# Side-chain replacements in a minibinder against a Pseudomonadota protein

The target was a conserved domain protein from Pseudomonadota.

Target sequence: MNQLERAKFLRANQTEADQQLWYHLRARRFMGLKFKRQKPIGSYIADFVCMEYGLVIEVDGGQHGGESDRRRDAWFREHGFTVLRFWNNEVLGETAAVLERIRVEILALSPGPSPASGRGEKNQEAMA

Starting minibinder: PPPPTRAGDEELLRLVAMMARARAQGDEAAIRRTMRLLDEHDRRNPADADGGAESEERRKRLQ

The two are predicted to dock like this:
Amino acid sequence: MNQLERAKFLRANQTEADQQLWYHLRARRFMGLKFKRQKPIGSYIADFVCMEYGLVIEVDGGQHGGESDRRRDAWFREHGFTVLRFWNNEVLGETAAVLERIRVEILALSPGPSPASGRGEKNQEAMA
Amino acid sequence: PPPPTRAGDEELLRLVAMMARARAQGDEAAIRRTMRLLDEHDRRNPADADGGAESEERRKRLQ
Repeated sequence: MNQLERAKFLRANQTEADQQLWYHLRARRFMGLKFKRQKPIGSYIADFVCMEYGLVIEVDGGQHGGESDRRRDAWFREHGFTVLRFWNNEVLGETAAVLERIRVEILALSPGPSPASGRGEKNQEAMA
Repeated sequence: PPPPTRAGDEELLRLVAMMARARAQGDEAAIRRTMRLLDEHDRRNPADADGGAESEERRKRLQ
């Protein structure tokens, strides 16, 4: 299979879970935030990203979690991103839980009503 | 292996760092300004033009 055919195949196989999640994220439907899908960042293509919070969301099929995923996630984190990763079946079968997990992460990345500089910084790198 | 460099990658990463700083400072004006710069960068670098349906929906809306 050449690279063009592989790209079309991968896009088709990811369409169901990607479309389901994108339905909820598009058009500022989720917390009023703008998400992008299939966004090139560096040498990687993020499945979804909210640039305002530096949040990358990856939706994976099959068995993932090897060294390539770890290298990809480390690269994103070194460049100011937080990475959330979900399985295709979680997105399709547990959509509400996926959205709640995203909401919790965004809230953890948001300092409350903007305190003067300094106080919000301690929450930027921590999950909580 | 070193990733291929695309036009605008350096600027995008700089804008991401600016956003992180603005959010850490709670500077809402800087957040809004940086979001505007990110949107302008996306318009100049339509690298997600291979992305499909969203791009086609925007084109239909502009007609």

Every structure and effect described here rested on a computed prediction of the interface, and none was measured.

## The first two helices and their neighbours

The R23M/L38Y variant was dropped, as it was predicted to bind worse than the starting design, the first baseline. In that design, binder Arg23 on helix 1 lay against target Tyr53, and binder Leu38 on helix 2 met target Met51. The mutant could not be placed reliably on the target, so its new contacts were unknown, and either replacement could have been responsible.

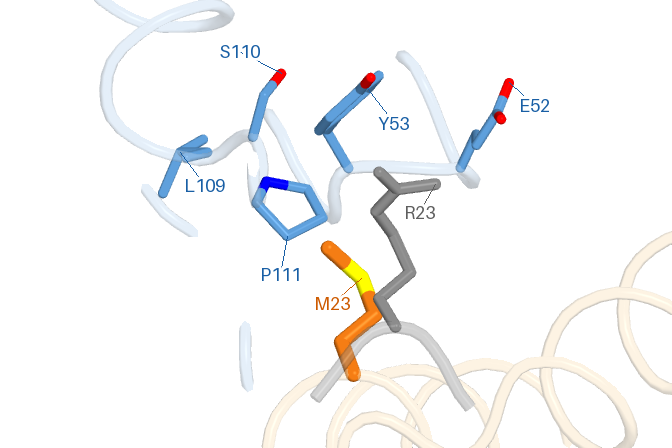
R23M near target Glu52 and Tyr53, with the old side chain gray, the new one orange and the target's residues blue. These views use one predicted model apiece and draw its polar contacts as dashes; some don't hold up in repeat predictions, and the text doesn't count them.

Predicted binding with R23V/E57W worsened. Binder Glu57, on helix 3, had no stable partner, whereas Arg23 again had its contact with target Tyr53 to lose. Valine may have been too short to reach that ring, but the mutant's position was uncertain and the two replacements were not separated.

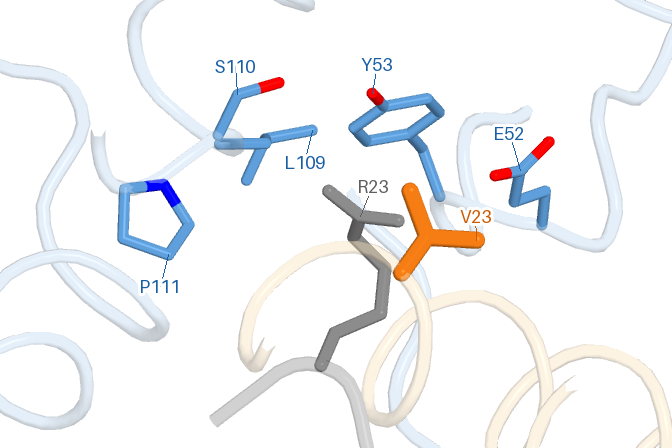
R23V laid onto the baseline pose, near target Glu52, Tyr53 and Leu109.

The computed binding outcome for D42Y/A47L, compared with the baseline, was a loss. Binder Asp42 had formed salt bridges with target Lys36 and Lys39, while Ala47 in the binder's loop made no lasting contact. No dependable pose emerged for the mutant. Removing a negative charge beside two lysines was a plausible cause, although Leu47 may have contributed.

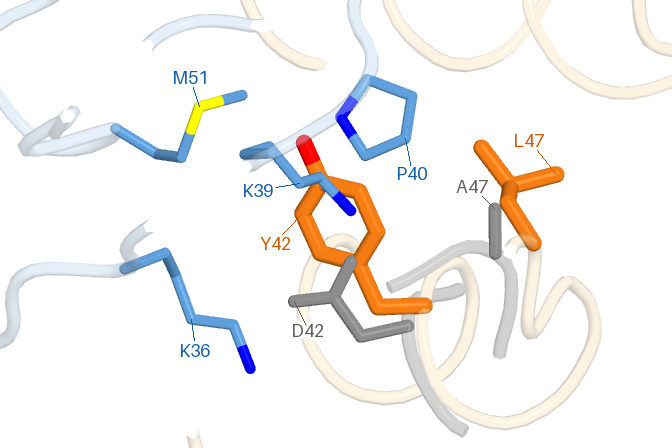
D42Y/A47L superimposed on the baseline pose, with target Lys36, Lys39, Pro40 and Met51.

The R23Y mutant looked like a step backward in predicted binding. Here binder position 23 changed alone, and a complex with arginine against target Tyr53 gave way to one with no clear arrangement. Two aromatic rings can pack well together, but this site seemed to prefer the flexible reach or positive charge of arginine.

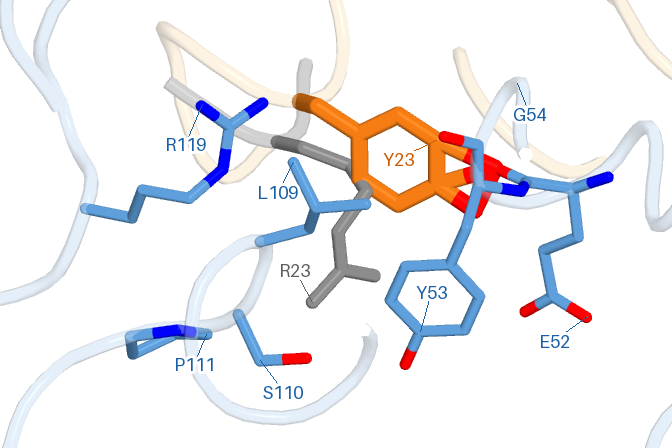
R23Y beside target Glu52, Tyr53 and Gly54.

Next came V16L, which diminished modelled binding. Binder Val16 had rested against target Phe81, and with leucine the binder's placement became uncertain. Both side chains are hydrophobic, so shape was the likelier issue: leucine is longer and branches farther from the backbone, and may not have fitted the same space.

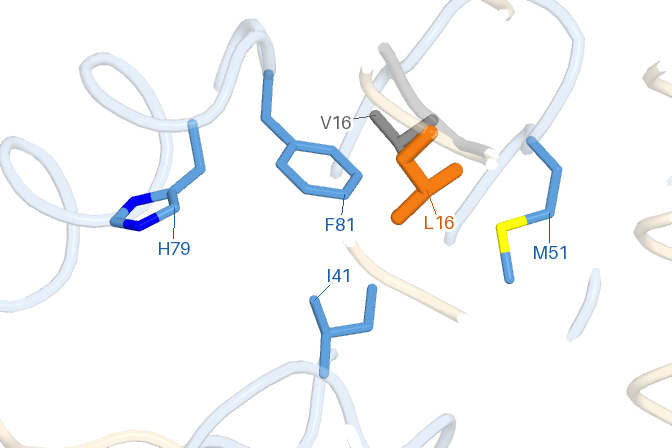
V16L among target Ile41, Met51, His79 and Phe81.

The prediction placed A20R about level with the baseline. Binder Ala20 had no regular contact, whereas the arginine reached target Gly80 and the binder shifted. Touching a glycine, which offers little surface and no opposite charge, apparently added little, and Ala20 was retained.

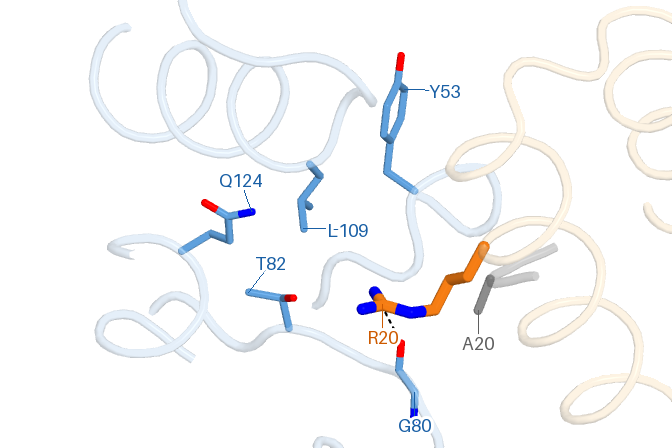
A20R with target Tyr53, Gly80 and Thr82.

The L38K/E57N variant was set aside, with weaker binding expected. It removed the binder leucine that had met target Met51, along with the unengaged Glu57, and gave no trustworthy pose. A charged lysine would probably suit a methionine surface less well than leucine, but position 38 was never changed alone.

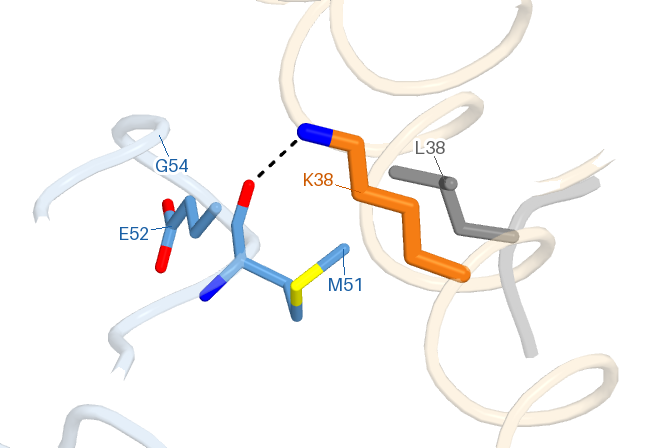
L38K near target Met51, Glu52 and Gly54.

## The loop leading into helix 3

Predicted binding with D50G improved, and this mutant became the baseline. Binder Asp50 had made no consistent contact. With glycine, the binder moved and position 50 lightly brushed the target strand at Arg37, Gln38 and Lys39. Glycine allows backbone shapes that other residues resist, so it may have let the loop settle along the strand.

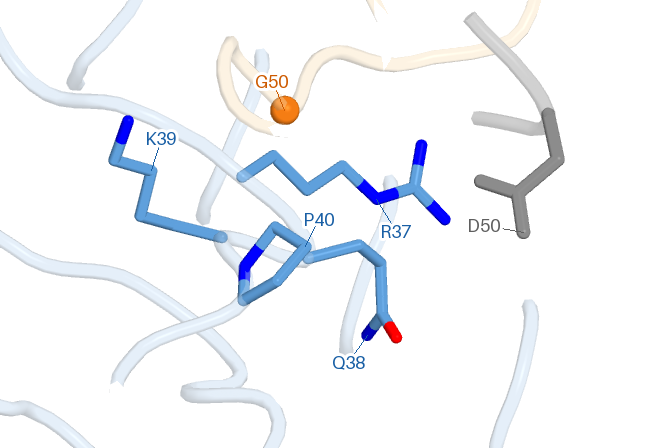
D50G beside target Arg37, Gln38 and Lys39, with the old binder laid onto the new pose.

Against that baseline, the modelled binding outcome for G52N/E54I was a gain, and both replacements were carried forward. Binder position 52 grazed target Arg37 before and after. Binder Glu54 had just reached target Arg26, while Ile54 had no stable partner. The pose changed, but these contacts did not explain the gain or show which replacement supplied it.

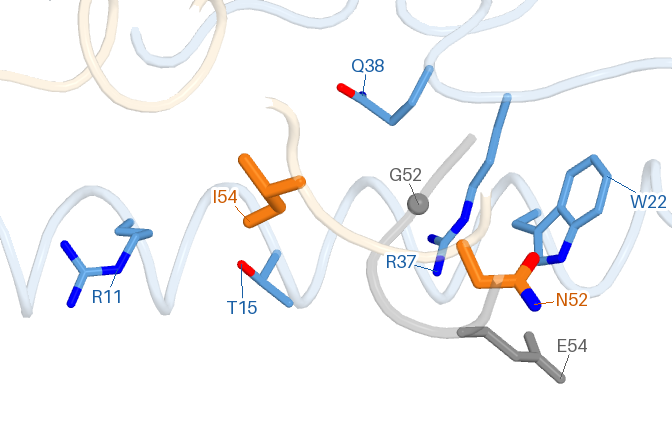
G52N/E54I with target Thr15, Trp22, Arg37 and Gln38, the old binder superimposed on the new pose.

The D48L mutant looked like an improvement in predicted binding and was kept. Binder Asp48 had made a backbone hydrogen bond to target Lys39. Leucine preserved that bond and added packing against target Pro40. The proline ring offers a nonpolar surface, which probably suited leucine better than a carboxylate.

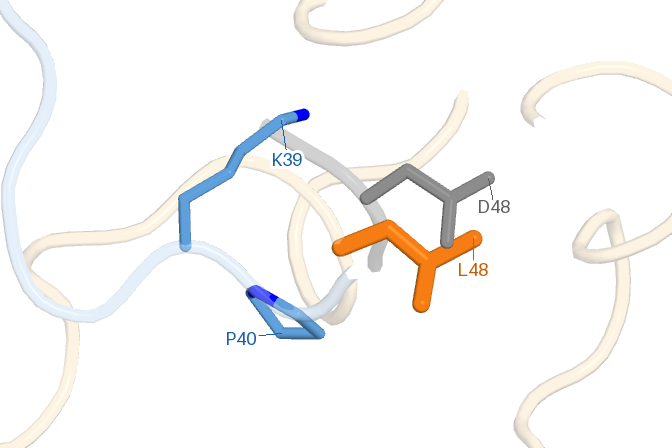
D48L beside target Lys39 and Pro40.

## Helix 1 and the ends of the chain

M19Y/R58Y was examined next, and it greatly diminished computed binding. Binder Met19 had lain against target Glu52, while binder Arg58 on helix 3 had no persistent contact. The mutant had no well-defined pose. A rigid ring may have fitted poorly where flexible methionine had been, though the effect of Tyr58 could not be separated out.

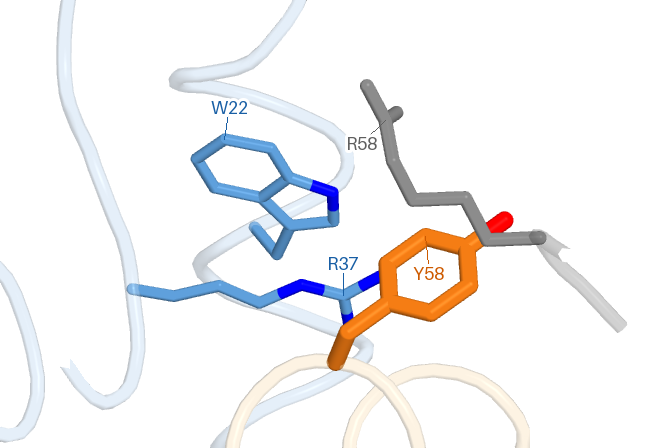
R58Y laid onto the baseline pose, with target Trp22 and Arg37.

The prediction put P3D/R23Y far below the baseline. Binder Pro3 had not engaged the target, but Arg23 still leaned on target Tyr53, and the mutant could not be positioned with confidence. This agreed with the loss from R23Y alone, although the larger drop could have reflected Asp3 or the changed baseline.

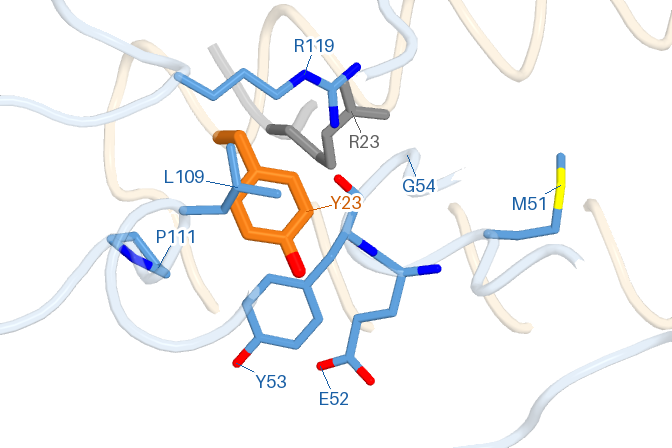
R23Y near target Met51, Glu52 and Tyr53.

The I54Q variant brought neither a clear gain nor a clear loss in predicted binding, so Ile54 stayed. In the current baseline, this binder isoleucine skimmed target Thr15 and Gln38. Glutamine made no regular contact, and the pose shifted. That a polar side chain served about as well suggested that hydrophobic packing mattered little here.

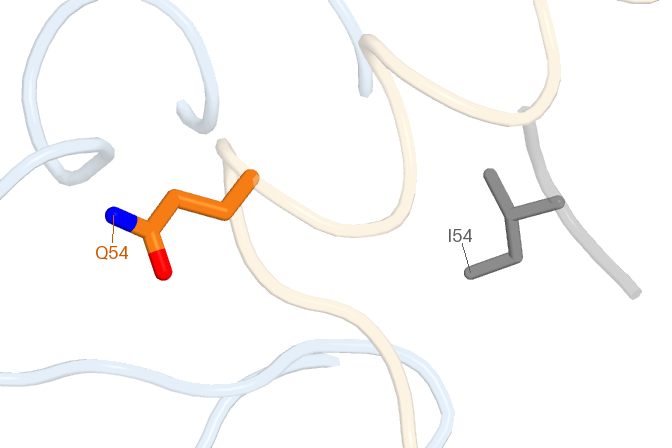
I54Q with the old binder laid onto the new pose and no target residue near enough to draw.

## The loop and the helices before it

Modelled binding with A49L worsened sharply. Binder Ala49 had made a backbone hydrogen bond to target Lys36, whereas leucine made only a glancing contact with it. Elsewhere, binder Leu12 gained packing with target Met51 and binder Leu13 with target His79, while binder Met35 lost its contact with Met51. The bulkier side chain probably displaced the loop, and the new packing did not appear to compensate. Ala49 was retained.

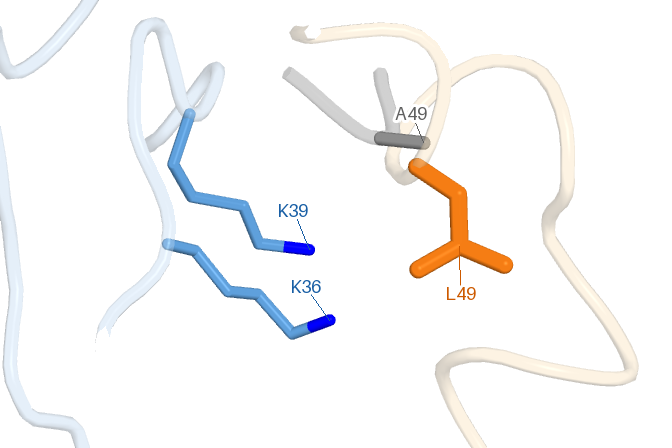
A49L beside target Lys36 and Lys39.

The predicted binding outcome for D9K/A24R was a large gain, and the pair joined the baseline. Binder Asp9 had faintly touched target Gly42, and binder Ala24 had no stable partner. The pose shifted, yet neither new side chain held a lasting contact, so the contacts left the gain unexplained. Both replacements made helix 1 more positive, which might have affected its stability or orientation, but neither could be credited alone.

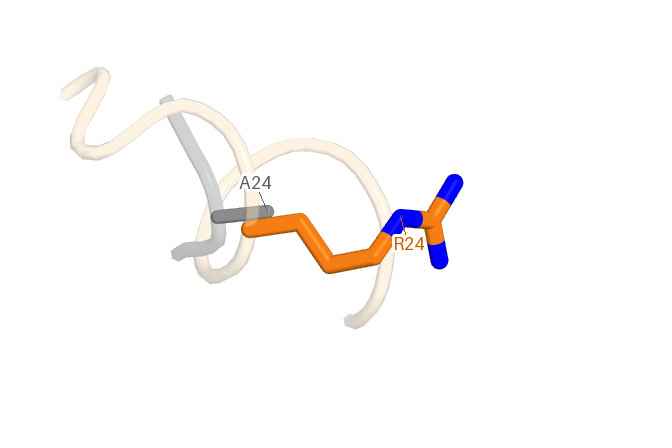
A24R, with no target residue close enough to be shown.

The D42S mutant looked like a large step backward in expected binding and was dropped. Binder Asp42 had paired with target Lys36 and Lys39, and with serine no reliable complex emerged. Serine can form hydrogen bonds but is shorter and uncharged. This single replacement pointed to the importance of the carboxylate, consistent with the earlier loss from D42Y/A47L.

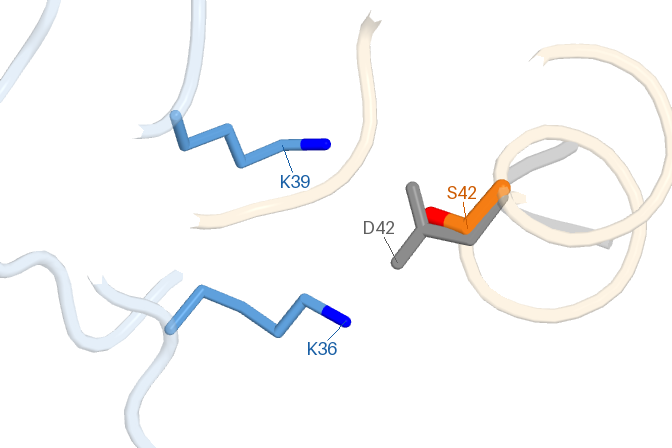
D42S superimposed on the baseline pose, beside target Lys36 and Lys39.

## The interface as a whole

The best design carried D9K/A24R/D48L/D50G/G52N/E54I. It was predicted to bind far better than the start, and its interface was modelled with confidence.

Final sequence: PPPPTRAGKEELLRLVAMMARARRQGDEAAIRRTMRLLDEHDRRNPALAGGNAISEERRKRLQ

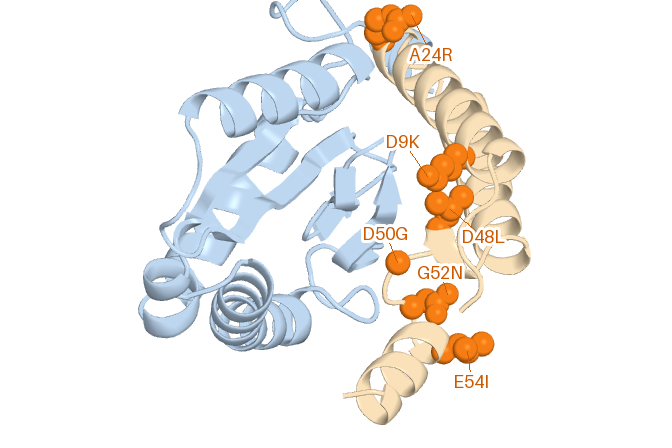
The final complex, with the target pale blue, the binder pale orange and the side chains that differ from the start as orange spheres.

On the first two helices, the predictions favored a hydrophobic face accompanied by charged residues. Binder Leu12 met target Lys39, Leu13 met target Gly42 and Trp75, and Val16 met target Phe81, while binder Met35 and Leu38 covered target Met51. Binder Arg23 lay against target Tyr53. Acidic side chains answered the target's lysines, with binder Asp39 bridging to Lys34 and binder Asp42 to Lys36 and Lys39.

Along the target strand, the favored loop combined backbone hydrogen bonds with nonpolar packing. Binder Leu48, Ala49 and Gly51 bonded to target Lys39, Lys36 and Arg37, respectively, and binder Glu56 on helix 3 added a salt bridge to Arg37. The preferred loop had leucine at 48 against target Pro40, followed by small residues at 49 and 50. The pairs G52N/E54I and D9K/A24R were also favored, for reasons that remained unclear.

The predictions argued against removing the charge at binder position 42, putting leucine in place of Val16 or Ala49, and exchanging Arg23 for tyrosine. Other replacements of Arg23, and those of Met19 and Leu38, also fared poorly, but were tested only in pairs and so carried a less certain warning.